# Mutating a minibinder against a core-binding domain protein

The target is a core-binding (CB) domain-containing protein from Gammaproteobacteria.

Target sequence: MDKSPFLKSVSDFMHTLRYRRRTVDTYLYWIKIFILFNGKKHPSLLNDEDIKRFLTFLATERQVAPSTQALALNAIVFFKNQVLKAIRW

Starting binder, 94 residues: SDEDISKLEFLLEQFDEAFEEYQEASLDFNEYLDDALDEVYERQKGKKDSTPEDAQAELEEILDTNEGEDLANRVMDSFNEALEAAIAIFEFLN

Predicted complex (target, then binder):
């Protein structure tokens, strides 16, 4: 599956909202990891419990700092609540 | 019943308040994030071999402070409160 066109759409959408390039880069980093963590589940079917499972994985398996969890959370909530509503699949 | 209506209204208010707290905490964290991204840029400026992975790792290091942790805990705690309220609404309706 070619994921490049989808991620380009997310990047393009964030640029139309005037996000800085470095913010786009770090948000895309976490959005990609979150999508891969959820495997075959379509991103439009992901819910807040899926987010909670991912954050728990980051804390327990990857042992990331709390600030890294919050960064990932903000990127993923933005993705779910703004990007998925705006981008057609 | 009147009790059921009042309970649902209470749960919805709990969710609304928790989600508003999350939005405020996230805005405060994002201001801190913007400052950290500026610092990464200043540190990486002039380095010719810096990769995106290097910049991400440095960002995570700069964010890992007492202030970063305090801001992050506000984000995480308010998100969990909103999630708990959403689950309570779901259970009430089902």
């Amino acid at each position: 599956m070619d994921k490049s066109p989808f991620l380009k759409s997310v990047s393009d959408f964030m640029h139309t909202l005037r996000y800085r390039r470095r913010t786009v880069d770090t948000y895309l980093y976490w959005i990609k990891i979150f999508i891969l963590f959820n495997g075959k589940k379509h991103p439009s079917l992901l819910n807040d419990e899926d987010i909670k499972r991912f954050l728990t994985f980051l804390a327990t398996e990857r042992q990331v700092a709390p600030s890294t969890q919050a960064l990932a959370l903000n990127a993923i909530v933005f993705f779910k609540n703004q990007v998925l509503k705006a981008i057609r699949w | 019943s009147d009790e059921d209506i009042s309970k649902l209204e209470f749960l919805l208010e709990q969710f609304d308040e928790a989600f508003e707290e999350y939005q405020e905490a996230s805005l405060d964290f994002n201001e801190y994030l913007d400052d950290a991204l500026d610092e990464v840029y200043e540190r990486q400026k002039g380095k010719k071999d810096s990769t995106p992975e290097d910049a991400q790792a440095e960002l995570e290091e700069i964010l890992d402070t007492n202030e970063g942790e305090d801001l992050a805990n506000r984000v995480m705690d308010s998100f969990n409160e909103a999630l708990e309220a959403a689950i309570a609404i779901f259970e009430f309706l089902n």

All structures and outcomes described here are computed predictions, not laboratory measurements.

## Around target Ala70 and Asn74

The first step makes G68Y/V75E in the binder's third helix, where Gly68 grazes target Ser67 and Val75 rests on target Ala70. Predicted affinity falls steeply. The model finds no reliable placement for the binder, so there are no new contacts to read. A buried charge or a crowded tyrosine could be responsible. The starting design remains the parent, the best design so far, on which the next step builds.

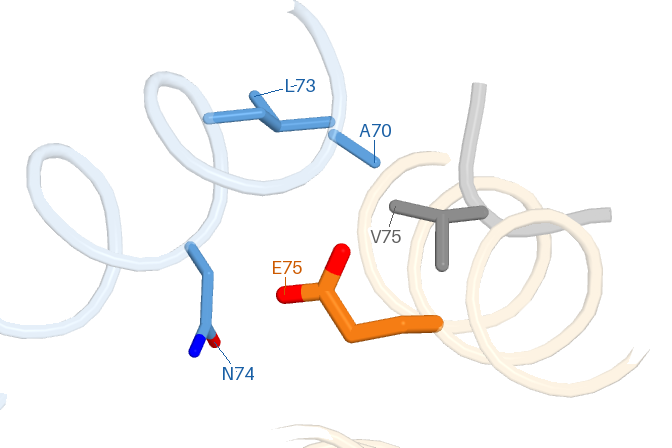
V75E near target Ala70, Leu73 and Asn74, with the old side chain gray, the new one orange and target residues blue. Only one of the repeated predictions is pictured each time, with dashes for its possible hydrogen bonds; the discussion ignores those that don't recur across predictions.

In S26D/N73L, binder Ser26 starts out hydrogen-bonded to target Asn74, while binder Asn73 only brushes target Pro66. The pair appears to compromise modelled binding and is dropped. Leu73 stays marginal on the binder, Asp26 hardly reaches target Asn74, and binder Tyr22 loses its own bond to that asparagine. Aspartate, unable to donate a hydrogen bond as serine does, may upset this polar cluster.

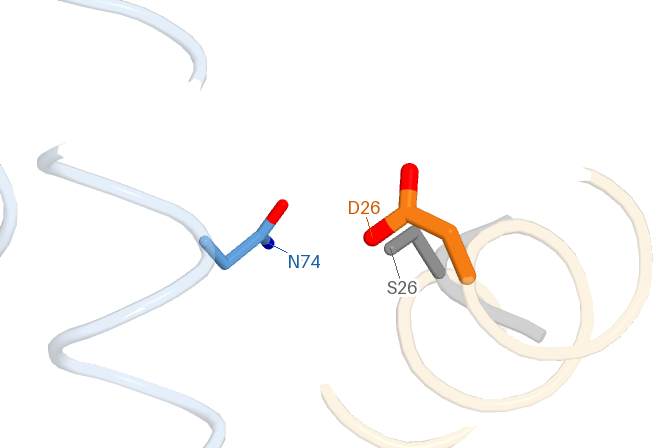
S26D beside target Asn74.

F29I/F79I replaces two binder rings: Phe29 lies against target Ser67, Ala70 and Leu71, and Phe79 against target Ile51 and Leu73. Once these mutations are made, the predicted interaction is badly undermined, so the parent stands. Ile29 keeps only target Leu71, and Ile79 only target Leu73. Hydrophobicity without the right reach or shape seems insufficient, although the loss cannot be divided between the two sites.

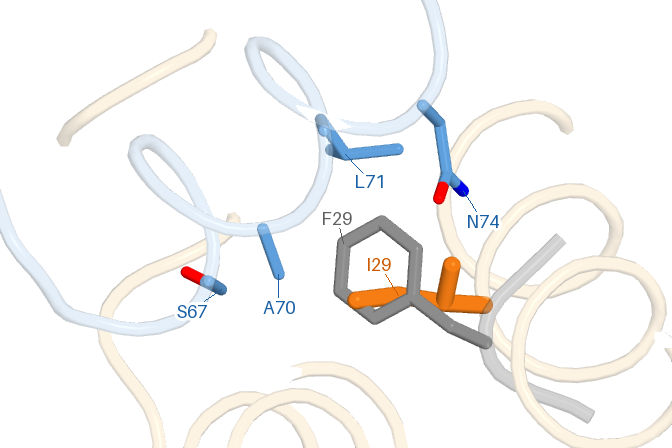
F29I with target Ser67, Ala70, Leu71 and Asn74.

## Along the binder's third helix

Consider E69Y/N80D, where binder Glu69 leans on target Pro66 and binder Asn80 hydrogen-bonds to target Lys52. It tends to leave predicted binding alone and is not kept. Tyr69 still meets the proline, and Asp80 forms a salt bridge with the lysine. Near solvent, a charge pair may be worth little more than the hydrogen bond it replaces.

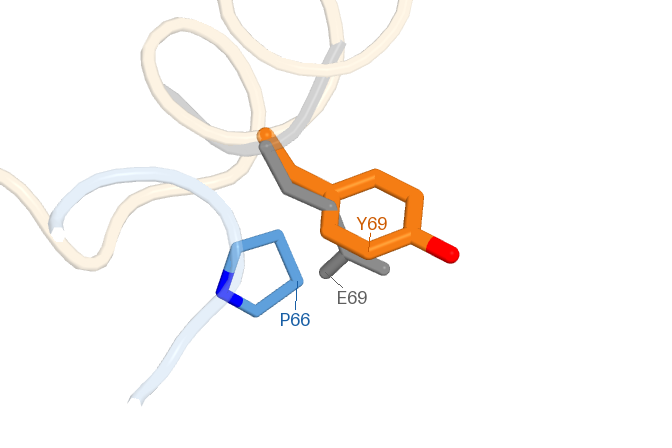
E69Y beside target Pro66.

A72L/F79W enlarges binder Ala72, which sits against target Pro66 and Ser67, and binder Phe79, the partner of target Ile51 and Leu73. Relative to the parent, the computed association is far weaker, and the pair is discarded. No dependable bound arrangement emerges. One or both sites probably lack room for a larger side chain.

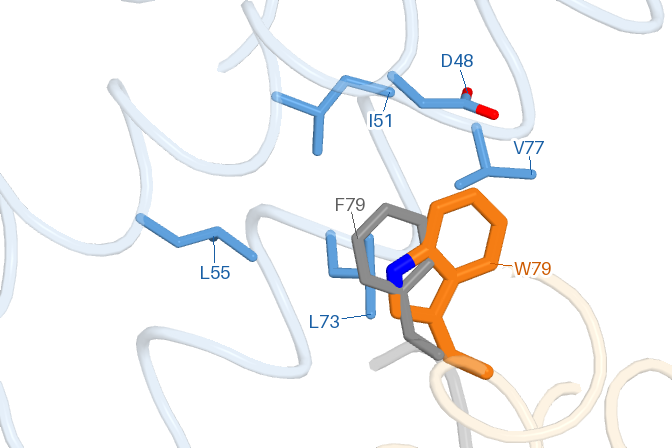
F79W among target Asp48, Ile51, Leu55, Leu73 and Val77.

## From target Arg22 across to Asp48

Next comes Y41E/M76L. Binder Tyr41 packs against target Arg22, and binder Met76 against target Leu55, Gln69 and Leu73. Predicted affinity goes up, making this the new parent. Glu41 adds a salt bridge to the arginine, although binder Asp38 loses its own, and Leu76 settles onto target Pro66, Gln69 and Ala70. Either charge matching or a better-fitting leucine could explain the gain.

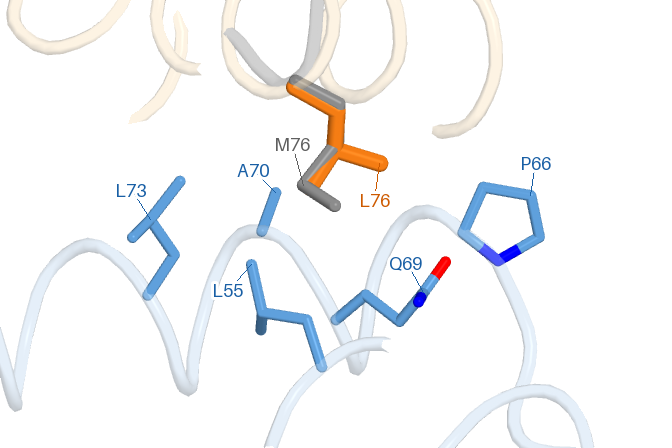
M76L with target Leu55, Pro66, Gln69, Ala70 and Leu73.

P52Q/E60A alters the binder's second helix, where Pro52 has no lasting target contact and Glu60 touches target Thr68. The step appears neutral in the model and is set aside. Gln52 reaches target Tyr29 and bonds to the backbone of target Asp25, while Ala60 largely withdraws. The effects may cancel, or both may be minor.

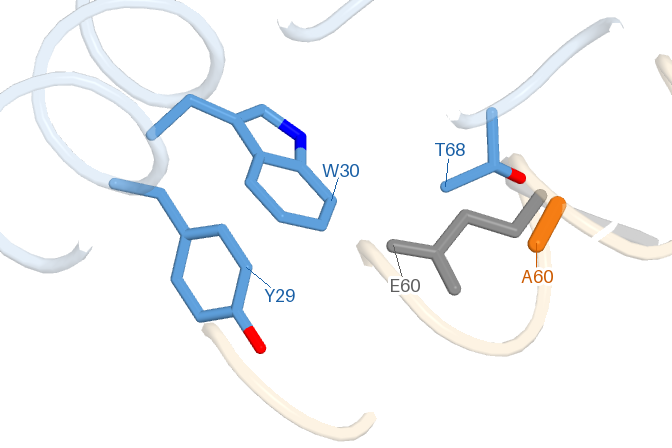
E60A near target Tyr29, Trp30 and Thr68.

E69N/A86R changes binder Glu69, on target Pro66, and binder Ala86, which has no stable partner. With both in place, the predicted interaction is strengthened, and this variant becomes the parent. Asn69 retains the proline contact and hydrogen-bonds to both the backbone and side chain of target Ser67. Arg86 forms a salt bridge with target Asp48, despite lying near the like charge of target Lys80. Either new polar link could supply the benefit.

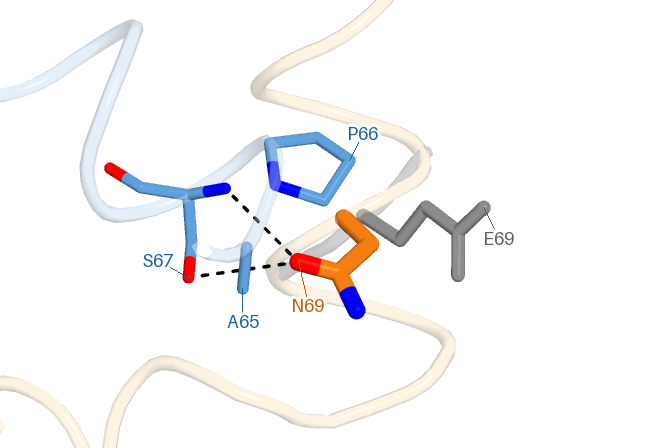
E69N with target Ala65, Pro66 and Ser67.

## The binder's first and second helices

Y22P/E60G removes binder Tyr22, which covers target Leu73 and Val77 and bonds to target Asn74, along with binder Glu60, next to target Thr68. This combination tends to worsen predicted binding and is rejected. Pro22 makes no sustained contact, and Gly60 scarcely meets the threonine. Since alanine was tolerated at 60, losing the tyrosine is the likelier cause, though proline and glycine can both destabilize helices.

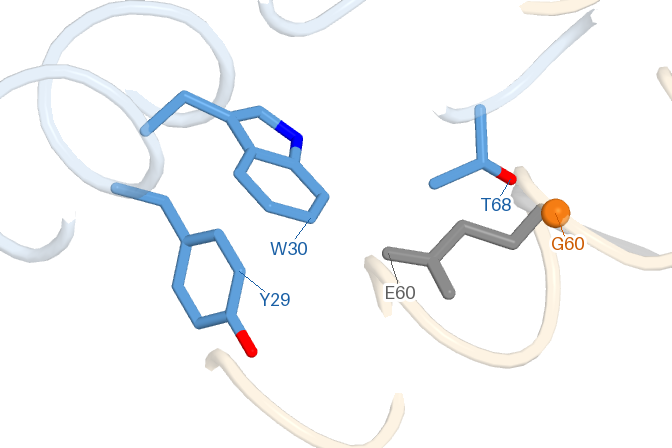
E60G near target Tyr29, Trp30 and Thr68.

Before Q56E/L83M, binder Gln56 bonds to target Thr26 and rests on target Tyr29, while binder Leu83 lies along target Asp48 and Lys52. The modelled association is essentially unaltered, so the parent stays. Both replacements keep those contacts, and Glu56 adds a hydrogen bond to target Trp30. The cost of stripping water from a carboxylate may offset that bond.

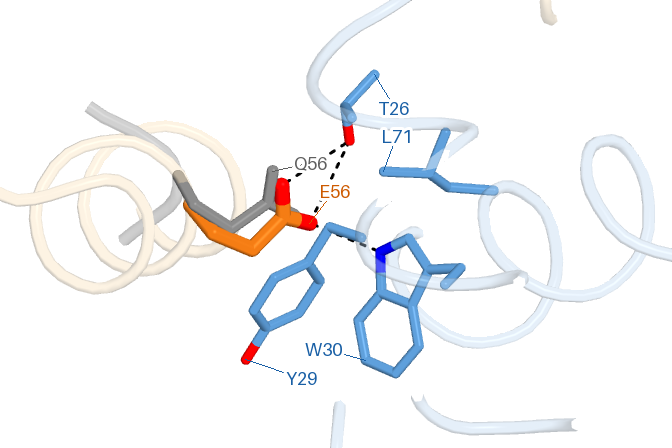
Q56E with target Thr26, Tyr29, Trp30 and Leu71.

F29V/D64Y shrinks binder Phe29, seated on target Ser67, Ala70 and Leu71, and enlarges binder Asp64, a loop residue against target Ala65. Predicted affinity drops sharply, and neither mutation is kept. Tyr64 holds the same contact, but Val29 only skims target Ala70 and Asn74, and binder Tyr22 loses its hydrogen bond. Together with the isoleucine variant, this suggests that the ring at 29 is an anchor, although it was not changed alone in either step.

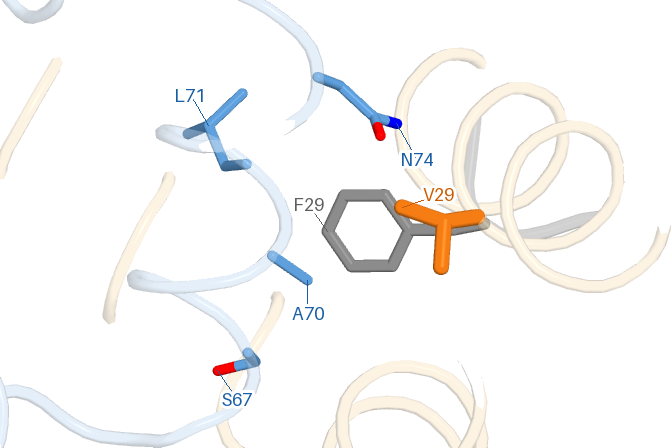
F29V with target Ser67, Ala70, Leu71 and Asn74.

## Near target Asp48, Ala65 and Thr68

D64A/L83M revisits binder Asp64, on target Ala65, and binder Leu83, on target Asp48 and Lys52. In the calculation it appears neutral, and the parent is retained. Ala64 makes only glancing contact, while Met83 keeps the leucine's partners. The loop side chain therefore seems to contribute little.

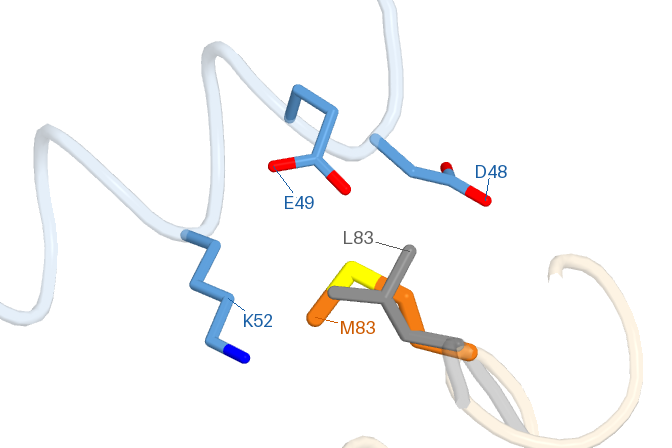
L83M beside target Asp48, Glu49 and Lys52.

Y32K/E60A replaces binder Tyr32, which does not consistently touch the target, and again trims binder Glu60 beside target Thr68. The predicted interaction is preserved at the parent's level, and the mutations are not adopted. Lys32 finds no partner either, and Ala60 only grazes target Ser67 and Thr68, further evidence that this glutamate is dispensable.

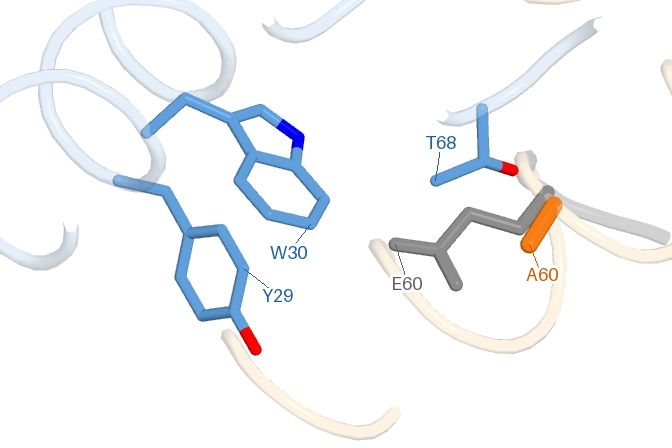
E60A with target Tyr29, Trp30 and Thr68.

Now take F79M/R86K. In this parent, binder Phe79 contacts target Ile51, Leu73 and Val77, and binder Arg86 pairs with target Asp48. The step tends to leave computed binding where it was and is not carried forward. Met79 retains target Leu73, Lys86 preserves the salt bridge, and binder Glu84 gains one with target Lys52. A ring at 79 may thus be optional, though the other changes could mask a cost.

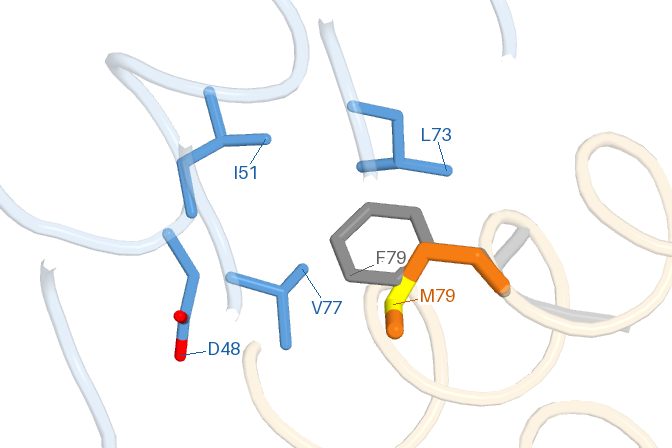
F79M among target Asp48, Ile51, Leu73 and Val77.

## Around target Ser67 and Leu71

E41K/A72W reverses the charge of binder Glu41, by now only loosely touching target Arg22, and expands binder Ala72 against target Pro66 and Ser67. Compared with the parent, the predicted association is much weaker, and the pair is dropped. Trp72 keeps the alanine's partners and Lys41 stays peripheral, but binder Phe29 loses target Ser67 and binder Asn30 loses its bond to target Asn74. The tryptophan may wedge the surfaces apart, consistent with the earlier leucine variant, and lysine may be repelled by the arginine.

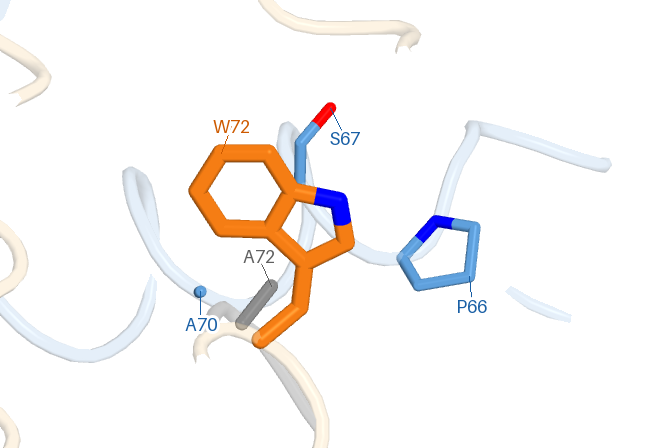
A72W with target Pro66, Ser67 and Ala70.

L33F/L63E changes binder Leu33, which rests on target Leu71, and binder Leu63, whose backbone bonds to target Ser67. Expected affinity goes down a long way, so the parent is unchanged. Both contacts survive and Glu63 also presses against the serine, yet binder Gln56 loses target Thr26 and Tyr29. The local contacts do not explain the fall; extra bulk or a poorly accommodated charge may shift the helices.

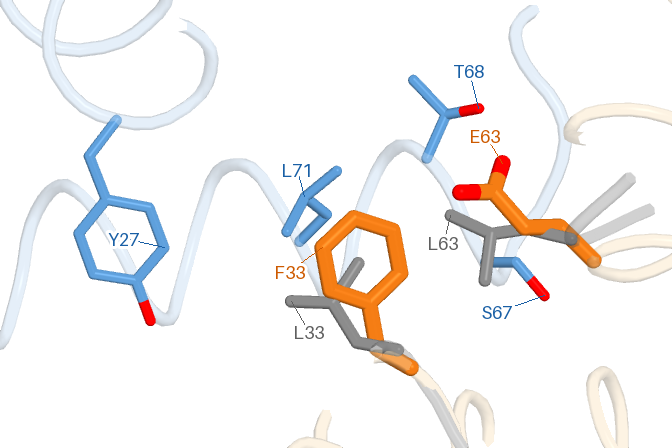
L63E and L33F with target Tyr27, Ser67, Thr68 and Leu71.

## The whole interface

The best design carries Y41E/E69N/M76L/A86R. It is predicted to bind better than the starting design, and its interface is modelled with confidence.

Final sequence: SDEDISKLEFLLEQFDEAFEEYQEASLDFNEYLDDALDEVEERQKGKKDSTPEDAQAELEEILDTNEGNDLANRVLDSFNEALEARIAIFEFLN

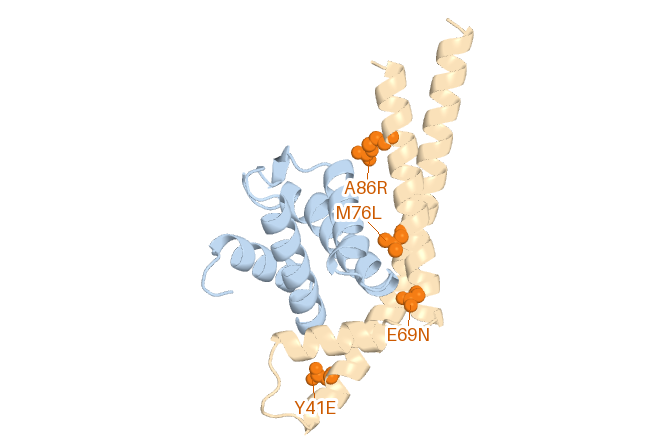
The final complex, with the target pale blue, the binder pale orange and side chains that differ from the start as orange spheres.

The predictions favor hydrophobic cover for the target helix running from Pro66 through Val77. On the binder, that means phenylalanine at 29, tyrosine at 22, leucine at 33 and 76, valine at 75, a small alanine at 72, and phenylalanine or perhaps methionine at 79.

Around this core, they favor neutral hydrogen-bonding groups: binder Ser26 and Asn30 for target Asn74, and binder Asn69 for target Ser67. A positive side chain at binder position 86 suits target Asp48, and acidic residues appear to suit the edge by target Arg20 and Arg22. Binder positions 32, 56, 60, 64 and 83 accept some substitutions with little predicted effect.

Because mutations came in pairs, individual assignments remain inferences. With that caveat, the predictions argue against shrinking binder position 29, enlarging 72, placing proline at 22, or introducing acids at 26, 63 or 75, and they suggest caution with larger rings at 33 and 79.